# Fitting a minibinder to a DUF4176 protein

How does a small helical protein grip a surface that is both oily and charged? That was the problem posed by this site on a DUF4176 domain-containing protein from Bacillales, where hydrophobic side chains lay among acids, bases and exposed backbone. Covering such a surface costs its polar groups their water, so they need new partners.

The target sequence: MNDFNERLLPIGTVVKLKEVRKLVMIYGRFQKQASTGQTFDYVSVPYPEGNINEDYNLFFNRNMIESVQHVGMKSPEEEQMSQQVEQDIAQQKQATTQ

The starting 91-residue binder: MLNKDEFMDELDARVRKVLKEEAGIVLPPGMVQILIHKYRNLPNDPNGRRLRKIFAPVDKQEEFTEEELEKNVKLVAPVMLEIVKGIRARN

Structure prediction before any mutation:
Amino acid sequence: MNDFNERLLPIGTVVKLKEVRKLVMIYGRFQKQASTGQTFDYVSVPYPEGNINEDYNLFFNRNMIESVQHVGMKSPEEEQMSQQVEQDIAQQKQATTQ
Amino acid sequence: MLNKDEFMDELDARVRKVLKEEAGIVLPPGMVQILIHKYRNLPNDPNGRRLRKIFAPVDKQEEFTEEELEKNVKLVAPVMLEIVKGIRARN
């Protein structure tokens, strides 16, 4: 079991997803996909192309990650934001379950 | 015989060629695979439904012949053309 499933990865992280050979880069976290109404841990852009068009972006949850090719930049500011985002995810899960 | 990874890579390449030849649409390598994955996971999208039907037997299979690859290119290409034309129309 890989530790990257326990905590959100930083933006800029490049991952290999299960069943998808093309790499993607994490571009956002805790984002709602408008077409489905679902909120996901991550939204990504194709790697290395970047944000060509929003319609080429993939939304996915952490359980879809097969491996991490590059971990994005960490900083005190990134760590604080990650804690806040994890709290927002936890609050949403409690509201949905209740 | 092609294994599943070779099949998907070759399917991506051949569908990209069809899009280029029929509509002048140029996609980066691997982008058809991205769109297949994305649209298969849209439960209410008609093209997603078509892709799920095409890939249901593919998901159960580990080796593929050239004839099977050609068949799947013919099935996927028109769906992908419709998807990408829709994306371009919105931009």

Every structure and every effect on binding here came from computation, not experiment. Each mutant was built on the best design so far, the reference, and compared with it.

## 1. Pro28→Glu and Arg90→Phe

We began with the binder's loop residue Pro28, which rested against target Glu49, and Arg90 in helix 4, which formed a salt bridge with target Asp55. For this binder, the substitutions were predicted to hinder binding.

Glu28 only grazed Glu49, Phe90 found no stable partner, and binder Pro29 lost its backbone hydrogen bond to target Lys22. Bringing acids together and removing a salt bridge could both have contributed.

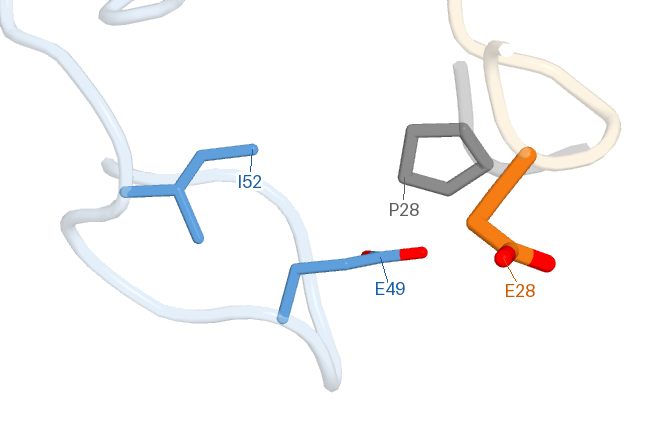
Pro28→Glu near target Glu49 and Ile52, with the old side chain gray, the new one orange and target residues blue. Here and below, any dashes link polar atoms that lie close in one sampled model; the text counts only contacts that most of the models share.

## 2. Pro29→Ala and Gln33→Tyr

The binder's Pro29 made that backbone bond to Lys22, while its Gln33, in helix 2, brushed target Arg21. This mutant's predicted affinity was lower than the reference's.

Ala29 kept the bond, and Tyr33 lay against target Val20 and Arg21, so the contacts did not explain the decline. Perhaps the loop missed proline's rigidity.

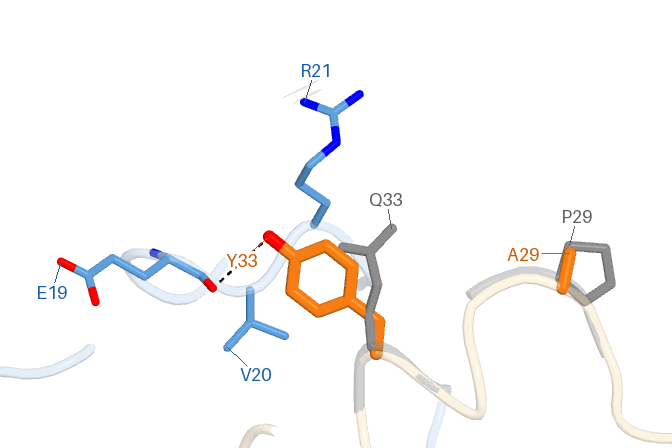
Gln33→Tyr and Pro29→Ala, with target Glu19, Val20 and Arg21.

## 3. Ile34→Val and Arg90→His

Ile34, in binder helix 2, leaned on target Lys22 and Leu58; Arg90 paired with target Asp55. With these substitutions, the modelled binder held the target less firmly.

Val34 retained Lys22 but no longer reached Leu58, and His90 made no lasting contact. Both were shorter than their predecessors, and histidine is mostly uncharged, so either could have been responsible.

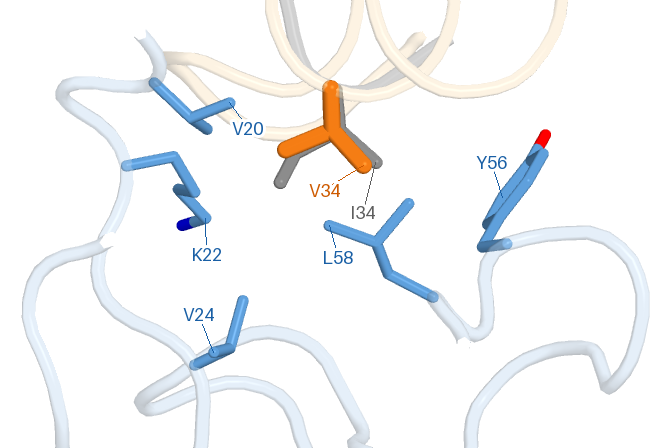
Ile34→Val among target Val20, Lys22, Val24, Tyr56 and Leu58.

## 4. Ile34→Glu, Leu35→Phe and Ile87→Leu

Beside the binder's Ile34, Leu35 touched target Tyr56, while Ile87 in helix 4 met both Asp55 and Tyr56. Given these substitutions, the model expected greatly diminished binding.

No reliable complex emerged, so the new contacts were unknown. One suspect was Glu34, which put a charge where hydrocarbon had covered target Leu58.

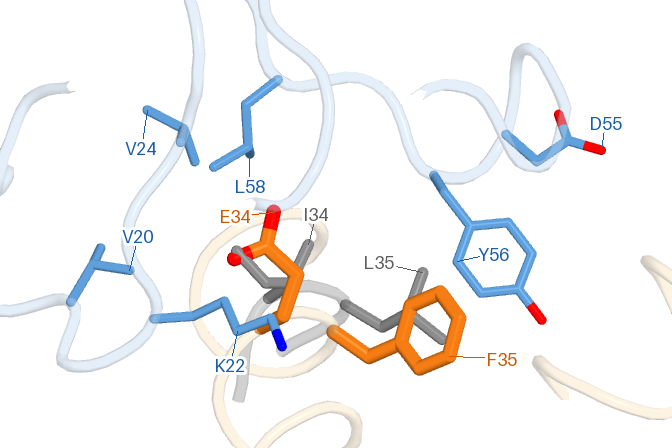
Ile34→Glu and Leu35→Phe, with target Lys22, Tyr56, Leu58 and their neighbours.

## 5. Leu35→Phe and Leu42→Asn

The binder's Leu35 sat against target Tyr56, and its loop residue Leu42 skimmed target Gln33, Ser35 and Thr36. For this binder, the pair was computed to be roughly binding-neutral, and the reference stayed.

Phe35 still met Tyr56, and Asn42 lightly touched Ser35 and Thr36. Position 35 apparently had room for a ring, making phenylalanine a less likely culprit in the previous mutant.

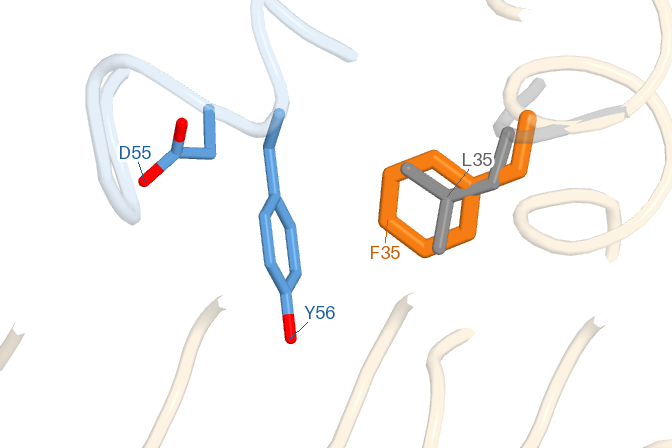
Leu35→Phe beside target Asp55 and Tyr56.

## 6. Gly30→Ala and Lys38→Tyr

Binder Gly30, in the loop, just reached target Lys22. Lys38, in helix 2, hydrogen-bonded to the backbone of target Asp55 and Asn57 while lying along Leu58. Predicted affinity was far lower than the reference's.

The binder could not be placed with confidence. A rigid ring probably could not imitate lysine's flexible, amine-tipped chain, though losing glycine might also have strained the loop.

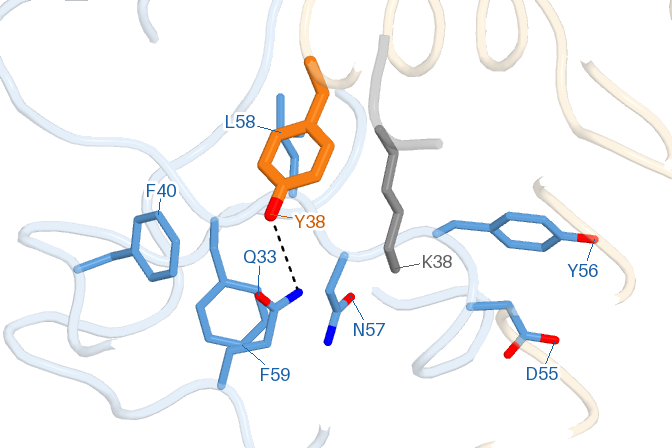
Lys38→Tyr near target Asp55, Asn57 and Leu58.

## 7. Met31→Ile and Lys38→Asp

Met31, in binder helix 2, nestled against target Pro46 and Tyr56, and Lys38 made the backbone bonds we just saw. With these substitutions, the binder was predicted to hold the target less firmly.

The binding geometry was uncertain. Aspartate was the likelier problem, being short, negative and unable to donate hydrogen bonds to backbone carbonyls.

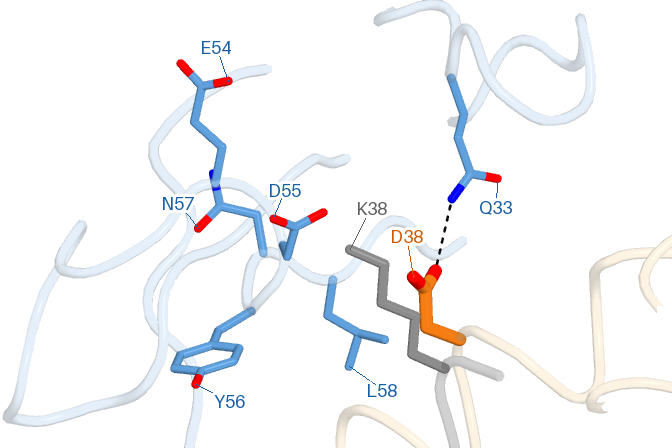
Lys38→Asp near target Glu54, Asp55, Asn57 and Leu58.

## 8. Pro28→Thr, Leu42→Phe and Arg90→Thr

These binder positions had supplied contact with target Glu49, a glancing touch around Thr36, and the Asp55 salt bridge, respectively. Given the substitutions, the model expected diminished binding.

It offered no trustworthy arrangement. Threonine could not have replaced arginine's charge, but its effect was inseparable from the loop changes.

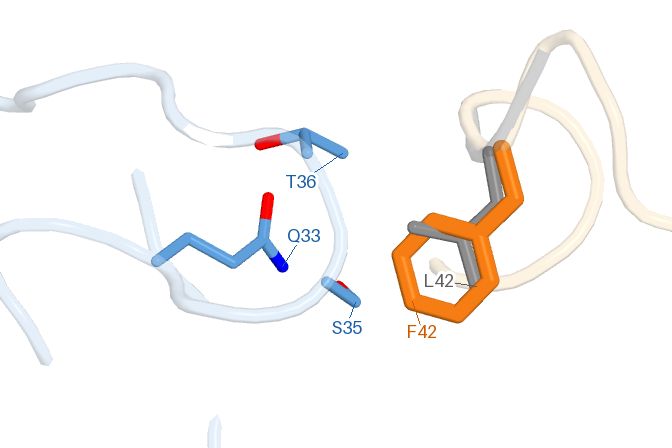
Leu42→Phe beside target Gln33, Ser35 and Thr36.

## 9. Asp5→Thr, Leu35→Glu and Ile87→Leu

Asp5, in binder helix 1, formed a salt bridge with target Arg21; Leu35 and Ile87 both contacted target Tyr56. For this binder, the combination was predicted to hinder binding severely.

No dependable complex formed in the model. Removing an ion pair while pressing a charge against an aromatic ring plausibly cost too much.

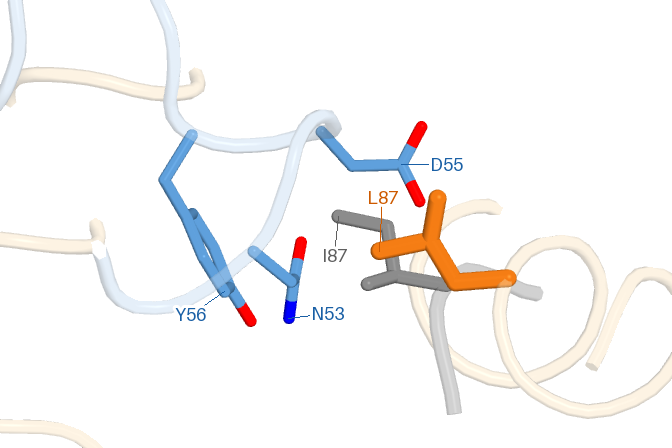
Ile87→Leu near target Asn53, Asp55 and Tyr56.

## 10. Asp9→Leu, Lys38→Arg and Ile87→Ser

Asp9, also in binder helix 1, paired with target Arg21. Lys38 bonded to target backbone, and Ile87 covered target Asp55 and Tyr56. This mutant's computed affinity fell far below the reference's.

Its placement was unresolved. Arginine preserved the charge at 38 with a bulkier tip, but the other substitutions removed an acid and a hydrophobic group, leaving the cause open.

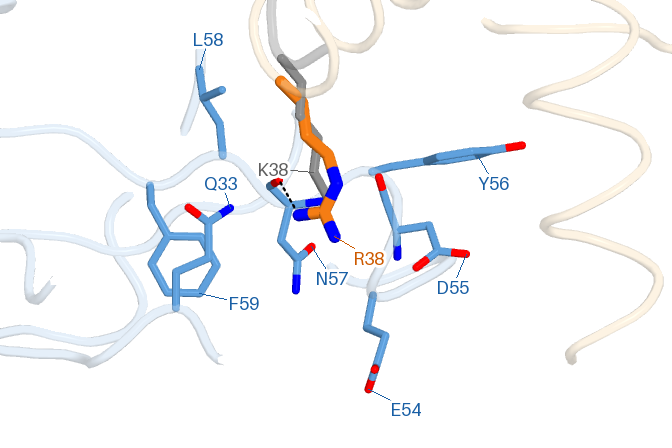
Lys38→Arg near target Asp55, Asn57 and Leu58.

## 11. Met31→Gln, Leu42→Ile and Pro43→Ile

Binder Met31 touched target Pro46 and Tyr56, while Leu42 and its loop neighbour Pro43 grazed target Thr36. With these substitutions, the modelled binder held the target much less firmly.

No credible bound structure was available. A polar amide may have suited those rings poorly, or the binder's loop may have needed its proline.

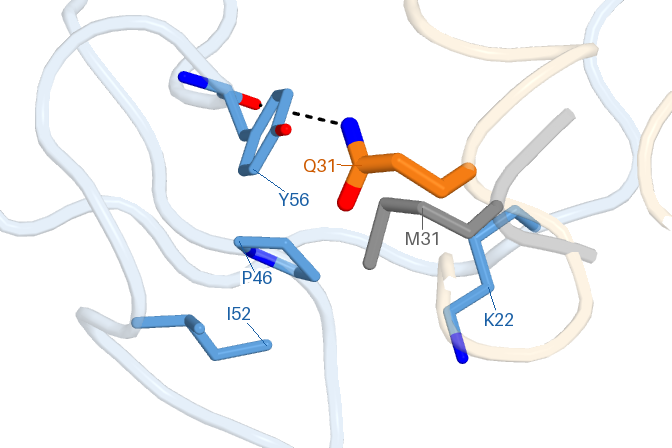
Met31→Gln among target Lys22, Pro46, Ile52 and Tyr56.

## 12. Gly30→Val, Leu35→Ile and Val84→Leu

Binder Gly30 skirted target Lys22. Leu35 rested on target Tyr56, which Val84 in helix 4 only brushed. Given these substitutions, the model expected sharply diminished binding.

The new contacts could not be established. As with alanine earlier, a side chain at 30 may have crowded the turn, though neither was tested alone.

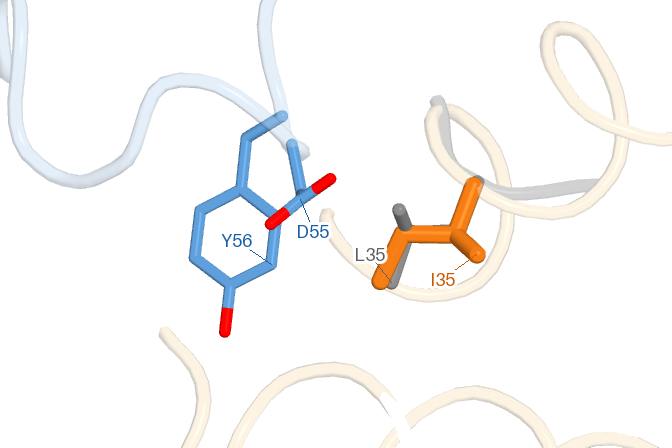
Leu35→Ile beside target Asp55 and Tyr56.

## 13. Met31→Ile and His37→Phe

In binder helix 2, Met31 met target Pro46 and Tyr56, and His37 lay against target Val20 and Leu58. For this binder, the pair was predicted to help binding, and both substitutions entered the reference.

Ile31 kept methionine's partners, while Phe37 kept histidine's and added target Met64. A nonpolar ring probably suited this greasy patch better, although the credit could not be divided. Ile31's presence here also strengthened the case against Asp38 in mutant 7.

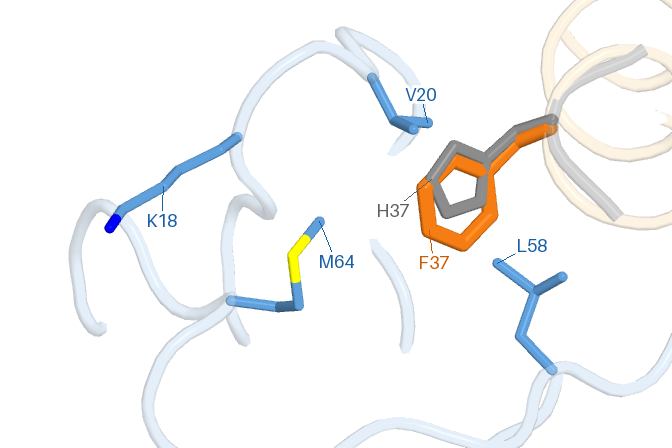
His37→Phe among target Lys18, Val20, Leu58 and Met64.

## 14. Gln33→Asp, Asn47→Pro and Lys71→Glu

In the new reference, binder Gln33 hydrogen-bonded to target Arg21's backbone. Asn47 in helix 3 and Lys71 in helix 4 had no persistent target contacts. Predicted affinity was far higher, and this mutant became the reference.

Asp33 lay against target Val20 and Arg21, bonded to the backbone of Arg21 and Lys22, and formed a salt bridge with Arg21. That made it the likeliest contributor, though Pro47 and Glu71, still out of contact, might have acted indirectly.

Binder Met8, Phe37 and Pro43 gained contacts with target Arg21, Glu19 and Thr36, respectively. Meanwhile binder Asp9 lost its salt bridge, Lys38 a bond to target Glu54's backbone, and Ile87 its contact with Tyr56.

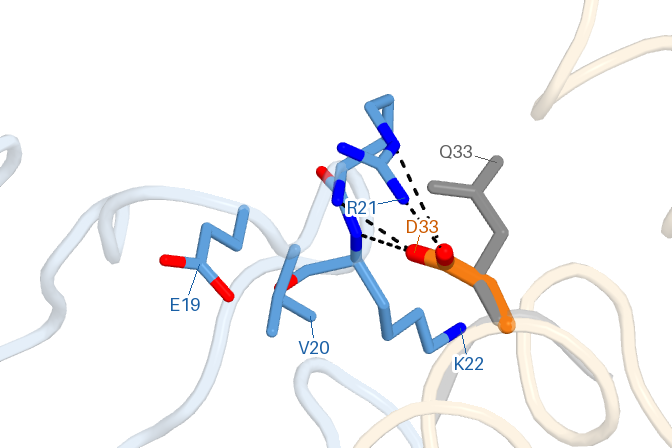
Gln33→Asp beside target Glu19, Val20, Arg21 and Lys22.

## 15. Lys17→Arg and Asp33→Asn

Binder Lys17, in helix 1, had no regular target partner, whereas Asp33 engaged target Arg21 and the surrounding backbone. With these substitutions, the binder was predicted to hold the target less firmly.

Arg17 remained unengaged, and Asn33 merely grazed Arg21. Binder Asp9 recovered its salt bridge and Ile34 reached target Tyr56, but Met8 lost Arg21. Since asparagine is nearly aspartate's shape, the charge probably mattered.

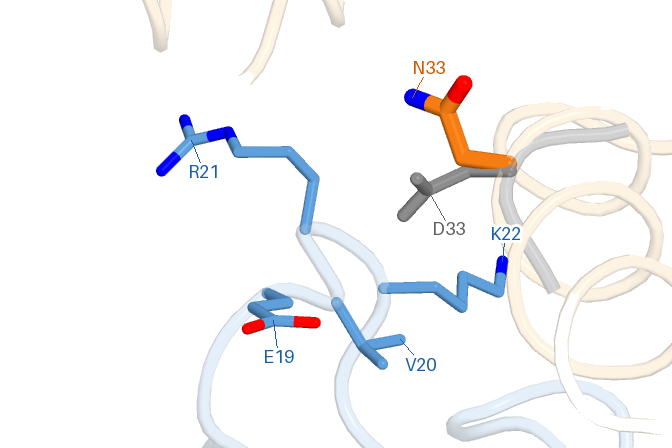
Asp33→Asn beside target Glu19, Val20, Arg21 and Lys22.

## 16. Asp33→Glu and Leu42→Phe

Binder Asp33 held target Arg21, and Leu42 skimmed the target's Thr36 loop. Given these substitutions, the model expected greatly diminished binding.

Glu33 kept the backbone bonds but not the salt bridge, which binder Asp9 regained. Phe42 settled against Thr36, while binder Met8, Phe37 and Pro43 lost their recently gained contacts. The longer acid may have misplaced its charge, or the new ring may have shifted the binder.

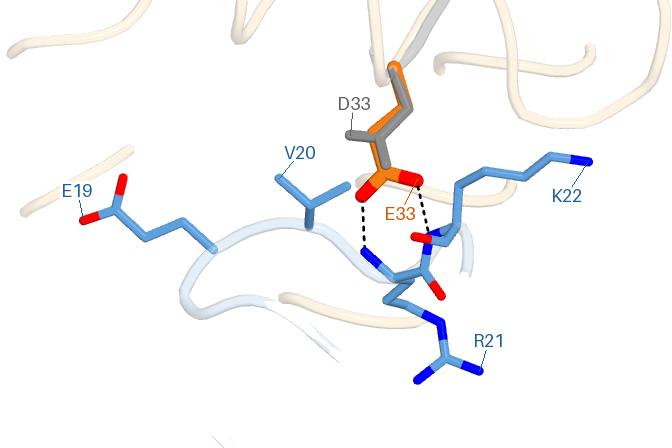
Asp33→Glu beside target Glu19, Val20, Arg21 and Lys22.

## 17. Leu27→Phe and Lys38→Tyr

The binder's loop residue Leu27 lightly touched target Tyr56, and Lys38 still bonded to the backbone of target Asp55 and Asn57. For this binder, the pair was predicted to hinder binding badly.

No convincing complex resulted. Tyr38 had now accompanied a large predicted loss with different companions, suggesting that it fitted poorly.

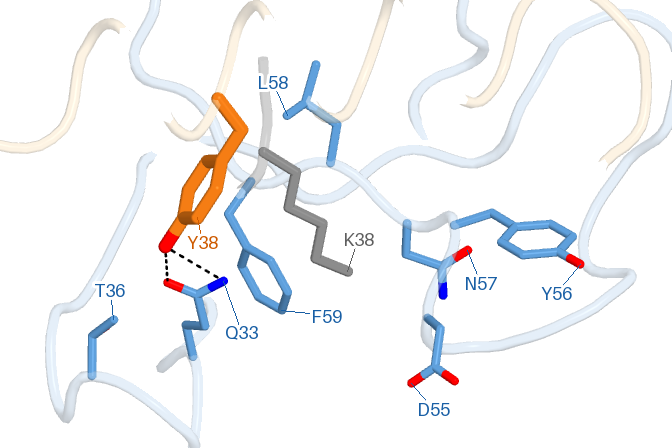
Lys38→Tyr near target Asp55, Tyr56, Asn57 and Leu58.

## 18. Ile34→Gln and Lys38→Gln

Binder Ile34 now contacted target Lys22, Pro46 and Leu58, with Lys38 bonding to the backbone nearby. This mutant's predicted affinity was far lower than the reference's.

Gln38 kept lysine's contacts, though not its charge. Gln34 retained Lys22 and bonded to target Tyr56's backbone, but left Pro46 and Leu58. Binder Ile87 regained Tyr56 and Asn91 bonded to target Asn53, while Asp9 lost Arg21 and Asp33 lost Val20. The added hydrogen bonds apparently could not repay the lost packing, the lost charge, or both.

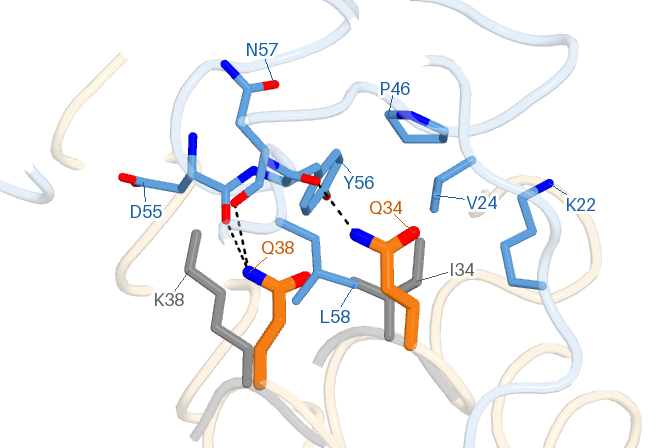
Ile34→Gln and Lys38→Gln, with target Lys22, Pro46, Asp55, Tyr56, Asn57 and Leu58.

## What this target asked of a binder

The best design was mutant 14, carrying Met31→Ile, Gln33→Asp, His37→Phe, Asn47→Pro and Lys71→Glu. It had a confidently modelled interface and far stronger predicted binding than the start.

Its sequence: MLNKDEFMDELDARVRKVLKEEAGIVLPPGIVDILIFKYRNLPNDPPGRRLRKIFAPVDKQEEFTEEELEENVKLVAPVMLEIVKGIRARN

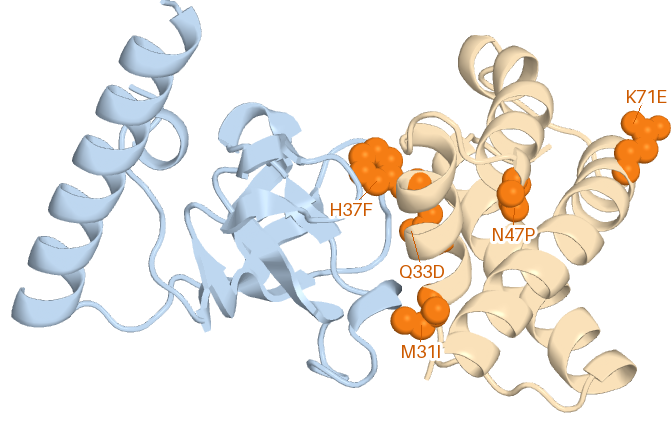
The final complex, with the target pale blue, the binder pale orange and side chains that differ from the start as orange spheres.

Binder helix 2 carried most of the interface. The predictions favored hydrophobic side chains there: isoleucine at 31 and 34 against the target's Pro46, Tyr56 and Leu58, leucine or phenylalanine at 35 against Tyr56, and phenylalanine at 37 against Val20, Leu58 and Met64.

Around that core, they favored precisely placed charges: binder Asp33 at target Arg21, supported by Asp5; Lys38 at the backbone of target Asp55 and Asn57; and Arg90 at Asp55's side chain. Charge alone seemed insufficient, since the mutants with Glu33 or Arg38 fared poorly.

The predictions argued against polar residues at binder positions 31, 34 and 35, against replacing Asp33, Lys38 or Arg90, and against disturbing the loop from Pro28 to Gly30. Because substitutions always came in groups, each of these preferences remained an inference.